Side-chain swaps in a minibinder against a DUF4132 protein

The target is a DUF4132 domain-containing protein from Methanothermobacter.

Target sequence: MLRKRFEMEVREELRKVHNLNERELPGLLAGYLESSGLPHDPQNLLIRWADSKIRRGPRWMNVDMTQINTPAPFRSVYIKGRFLGIPLEGLDTYSGGHGEMTIRALKFLKVAEERGDPMDVSALVTLLSEAPFLPSLFLAECTEWSQLDDERVEGRIRDHGITASGLFTFDEHGRFLKFYTEDRYCAEFNMEQHPWSVEVLSYRDTGGFIYPAECTATWHLPEGDLKYFHGRIGDARFNIRTL

Starting binder sequence: MTEEEAEEVMEKLFEELGIDPDDLTDEQKEIIKEAIIKSYDNFKKKNGNLTIESFFEFFRFFIK

All structures and outcomes described here are computed predictions, and none has been measured.

The first design makes the swap F58E in helix 3 of the binder, where the phenylalanine rests against target P58. Predicted affinity rises sharply. The glutamate forms a salt bridge with target R59 and lies against both R59 and L84, while L84 trades a contact with binder S39 for one with binder F59. Pairing an acid with the arginine probably accounts for much of the gain. This design becomes the parent, the sequence on which further swaps are made.

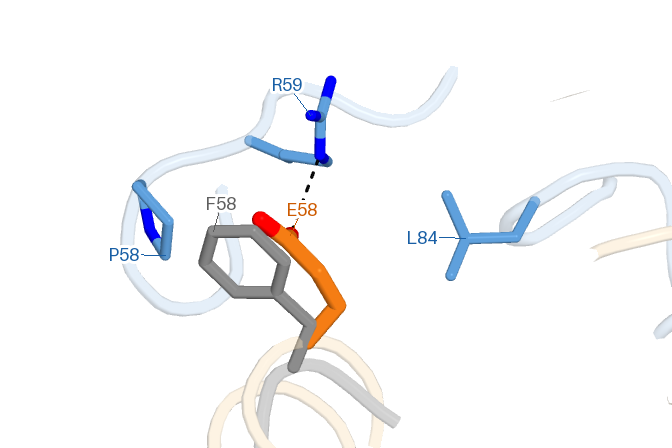
F58E beside target P58, R59 and L84, with the old side chain gray, the new one orange and target residues blue. In every panel, a dashed line is a polar contact in that particular model; the text counts only contacts that most of the models share.

The second design combines F43D in helix 2 with F61D in helix 3. In the parent, F43 touches target R59 and L84, and F61 touches target G57 and P58. The calculation disfavors the pair, and the parent stays. D43 makes a salt bridge with R59 but leaves L84, and D61 has no lasting partner. The new charge pair may not repay the lost nonpolar packing, though neither swap can be blamed alone.

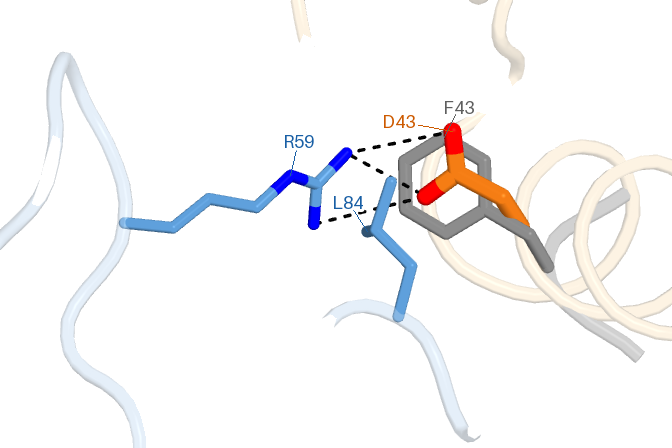
F43D with target R59 and L84.

I52P alters a helix 3 residue that has no regular contact with the target. The swap is predicted to be harmless but no help, and it is not kept. The proline makes no regular contact either. Proline often disrupts helices, and it may be tolerated here because it lies near the start of one.

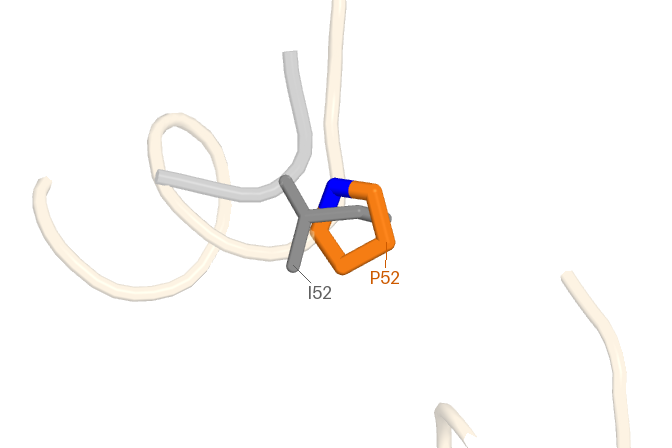
I52P, with no target residue near enough to draw.

In helix 2, I36L replaces an isoleucine that also lacks a steady partner on the target. This design scores above the parent and takes its place. L36 only grazes target I86, and a backbone hydrogen bond appears between binder K64 and target R56. Leucine suits a helix better than isoleucine does, which may contribute, but the contacts offer no clear explanation.

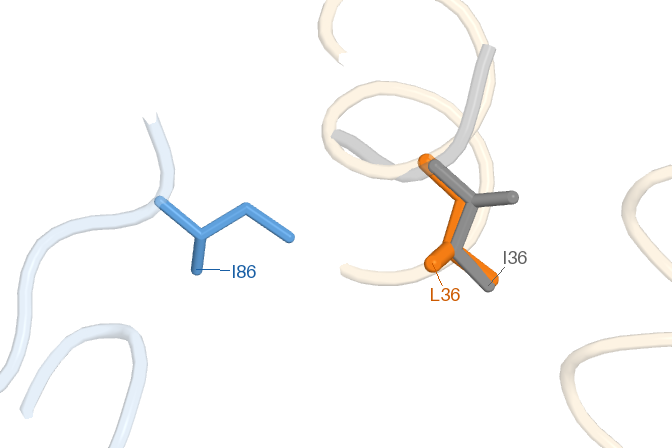
I36L near target I86.

E58V exchanges the glutamate that touches target L84 and pairs with target R59. Computed binding goes down, so E58 stays. Valine still reaches L84 but loses R59, and binder F55 comes away from L84. Both phenylalanine and valine do worse than glutamate here, which suggests that the position rewards negative charge more than nonpolar surface.

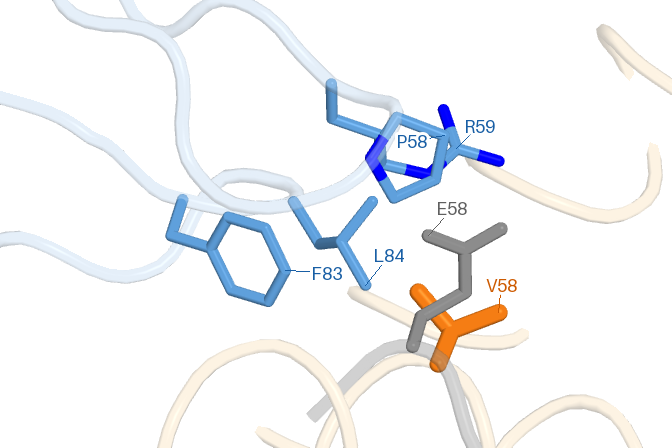
E58V among target P58, R59, F83 and L84.

F62K changes a helix 3 residue that nestles against target R56, M61, F83 and L88 and makes a backbone hydrogen bond to R56. Predicted affinity falls steeply, and the swap is dropped. The lysine holds no stable contact, binder E58 stops packing against target R59, and binder K64 loses its hydrogen bond. A flexible, charged chain is probably a poor substitute for a ring in this largely hydrophobic site.

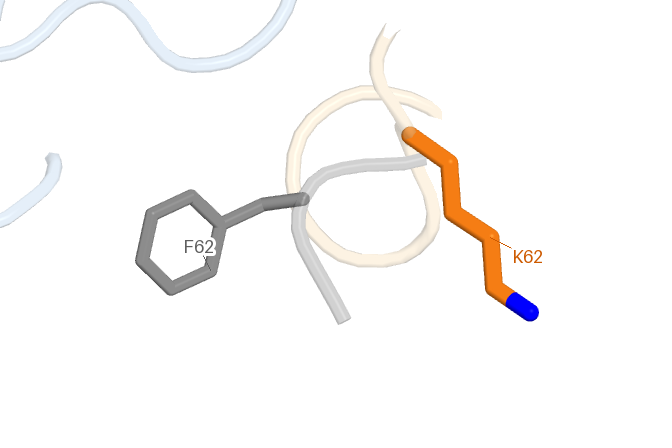
F62K, with the old binder laid onto the new pose and no target residue near enough to draw.

The next design pairs I19W with F43I. Loop residue I19 touches target L109, while F43 lies against target R59 and L84. The result scores far below the parent and is set aside. The calculation cannot place this binder on the target with confidence, so there are no new contacts to interpret. Tryptophan may be too bulky for the loop, or the branched isoleucine may fit helix 2 poorly.

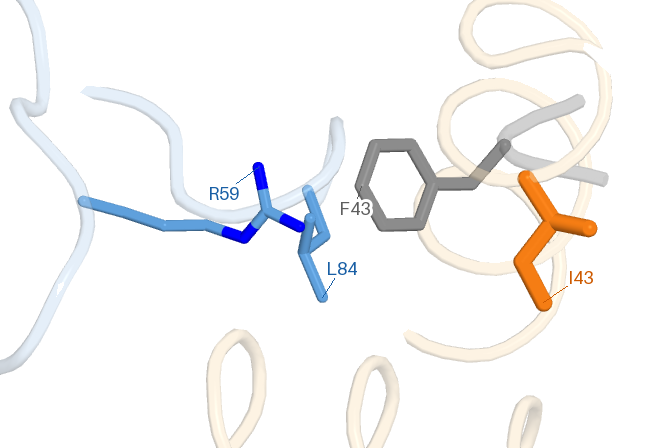
F43I with target R59 and L84, the variant laid onto the earlier design's pose.

Q28S shortens a helix 2 side chain that leans on target F108. The calculation strongly disfavors it, and Q28 is retained. Serine still touches F108, but binder L24 loses that ring and binder E58 loses target L84. The longer glutamine may help seat the binder around F108, although these modest changes do not fully explain so large a drop.

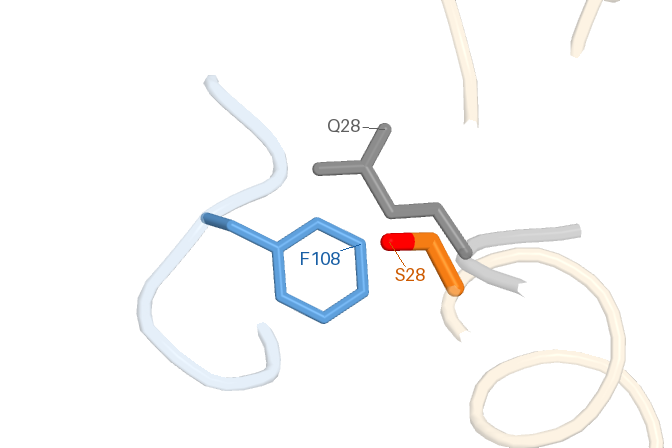
Q28S beside target F108.

I32Q and F59I come together in the following design. I32, in helix 2, contacts target F108 and L109, and F59, in helix 3, contacts target F83, L84 and I86. The combination is predicted to be very harmful and is discarded. No reliable binding arrangement emerges. A polar amide among hydrophobic residues is a plausible cause, but the altered shape at position 59 could matter too.

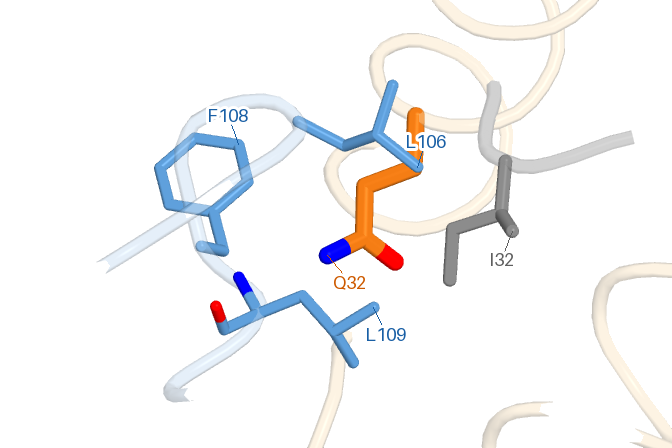
I32Q with target L106, F108 and L109.

Within the binder's loop, I19L and L24I change residues that touch target L109 and F108, respectively. Computed binding is essentially unchanged, and the parent stands. L19 keeps the contact with L109, whereas I24 leaves F108 and just brushes L109. The loop seems to accept a change of branching when size and hydrophobic character are preserved.

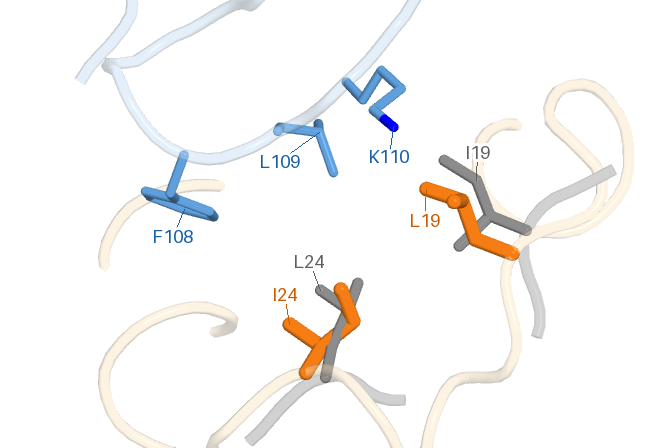
I19L and L24I near target F108, L109 and K110.

Another design joins F43L with F61D, replacing the ring that meets target R59 and L84 and the ring that meets target G57 and P58. Predicted affinity rises, and both swaps pass into the parent. L43 stays against L84, D61 skims G57 and P58, and binder F55 loses L84. Since F61D also appears in the disfavored design with F43D, the contrast suggests that position 43 prefers leucine packing to an aspartate salt bridge. The two parents differ at position 36, however, and the effect of F61D alone is unknown.

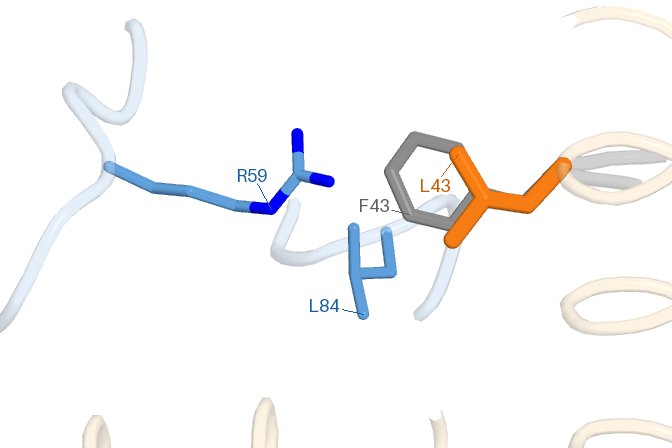
F43L with target R59 and L84.

A35V enlarges a helix 2 alanine that sits against target L106. The design scores below the parent, so alanine remains. Valine reaches target I86 as well as L106, but binder S39 loses its own contact with I86. The added bulk may crowd a close fit, and valine is also less comfortable in a helix.

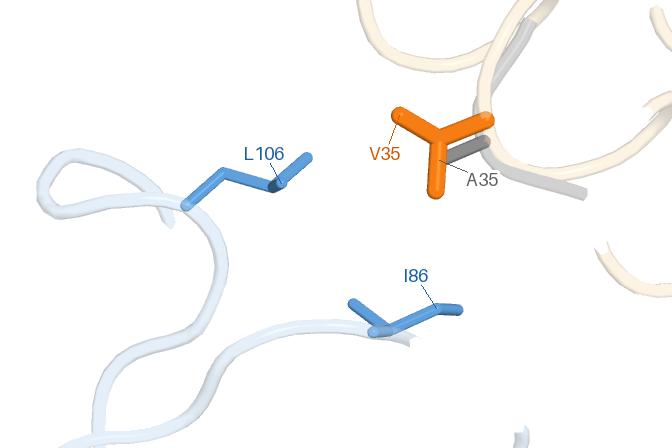
A35V beside target I86 and L106.

F14L and F59L each turn a phenylalanine into leucine. F14, in helix 1, makes only glancing contact with target L109, and F59 covers target F83, L84 and I86. The pair is predicted to be helpful, and this design becomes the parent. L14 still grazes L109, and L59 keeps F83 and L84. Binder L17, I31 and F55 gain contacts with target L109, L106 and L84, respectively, while binder E58 leaves L84. Smaller side chains may let the helices settle more closely, but neither swap can be credited separately.

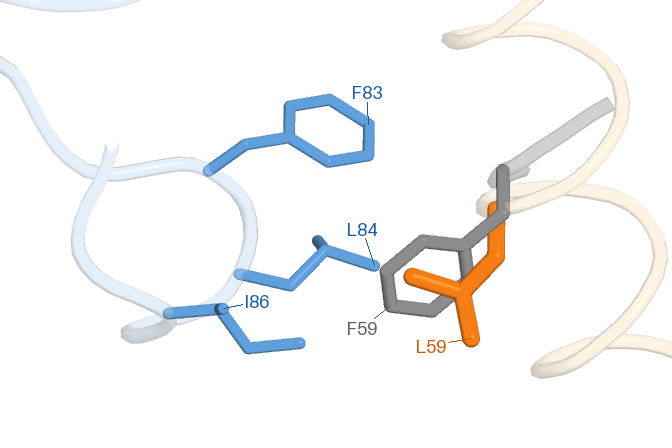
F59L with target F83, L84 and I86.

E11L replaces a helix 1 glutamate that has no persistent target contact. The design scores level with the parent and is not carried forward. Leucine finds no partner either, so the extra hydrophobic surface presumably goes unused.

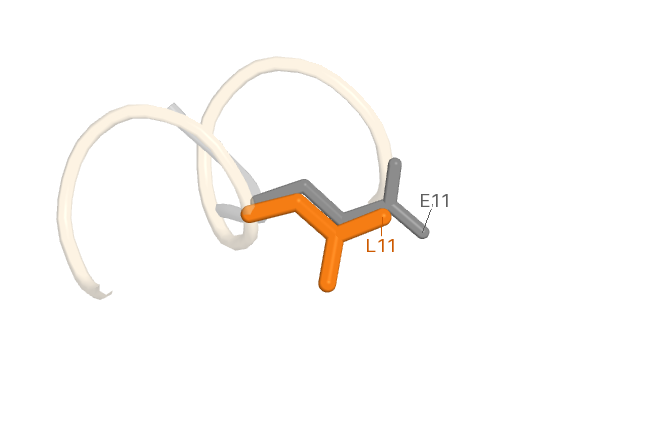
E11L, with no target residue near enough to draw.

L17A is then combined with F62K. L17, in helix 1, rests on target L109 and V111, and F62 occupies its site among target R56, M61, F83 and L88. Computed binding goes down a long way, and neither swap is kept. A17 merely brushes target K110, and binder I31 loses target L106. This time K62 touches R56 and F83 and hydrogen bonds to the R56 backbone, but it misses M61 and L88. F62K alone is very harmful in an earlier parent's prediction, so the cost of L17A is uncertain.

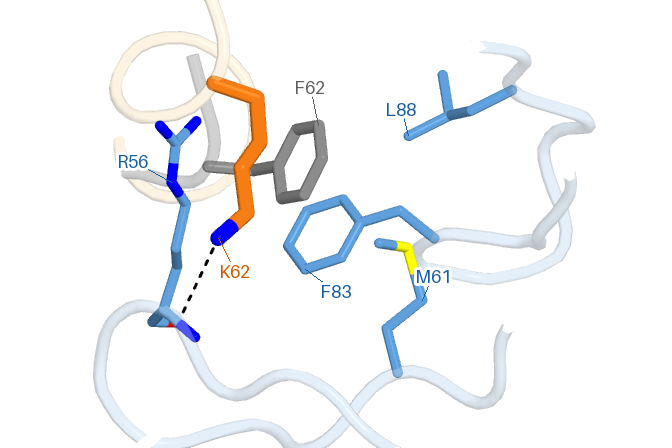
F62K among target R56, M61, F83 and L88.

I31T and S39L both lie in helix 2. I31 touches target L106 and F108, while S39 touches target I86 and hydrogen bonds to the backbone of target L84. The design scores far below the parent and is rejected. T31 keeps only F108. L39 contacts target F83, L84 and I86 but cannot make the serine's hydrogen bond. Binder N42 now bonds to the L84 backbone, binder F55 loses L84, binder L59 loses F83 and L84, and binder K46 approaches the like charge of target R59. The leucine may wedge helix 3 away, though threonine's reduced packing could share the blame.

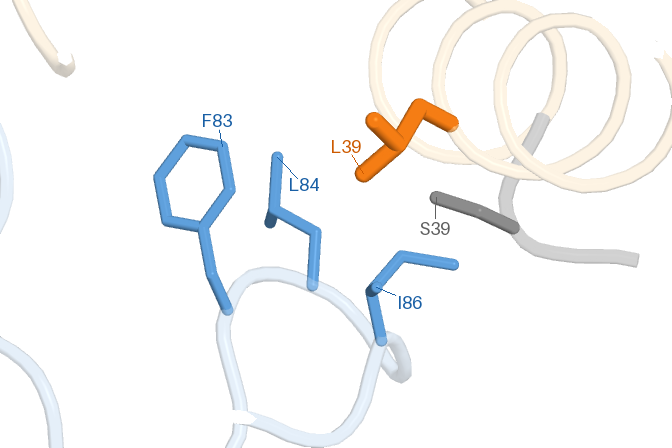
S39L with target F83, L84 and I86.

The best design of the series is the parent carrying F14L, I36L, F43L, F58E, F59L and F61D. It scores far above the starting binder, and its interface is predicted with confidence.

Final binder sequence: MTEEEAEEVMEKLLEELGIDPDDLTDEQKEIIKEALIKSYDNLKKKNGNLTIESFFEELRDFIK

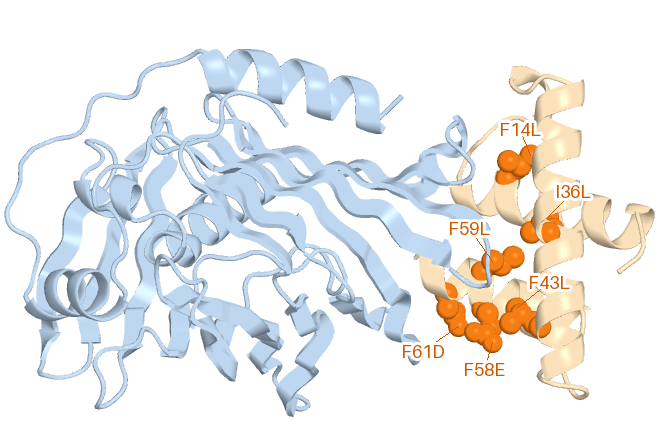
The final complex, with the target pale blue, the binder pale orange and side chains that differ from the start as orange spheres.

Against this target, the predictions favor a mostly hydrophobic face with a few well-placed polar groups. The clearest preferences are for phenylalanine at binder position 62, against target R56, M61, F83 and L88, glutamate at 58, paired with target R59, and glutamine over serine at 28, beside target F108. Alanine is preferred to valine at 35, and leucine to isoleucine at 36.

Other preferences rest on modelled contacts and combined swaps, and are less certain. Binder L17, I19, L24, I31 and I32 supply aliphatic cover for target L106, F108, L109 and V111. Binder L43, F55 and L59 gather around target L84, whose backbone is hydrogen bonded to the small binder residue S39. The predictions argue against lysine at 62, a nonpolar residue at 58 and extra bulk at 35, and more tentatively against polar residues at 31 and 32, larger ones at 19 and 39, and aspartate or isoleucine at 43.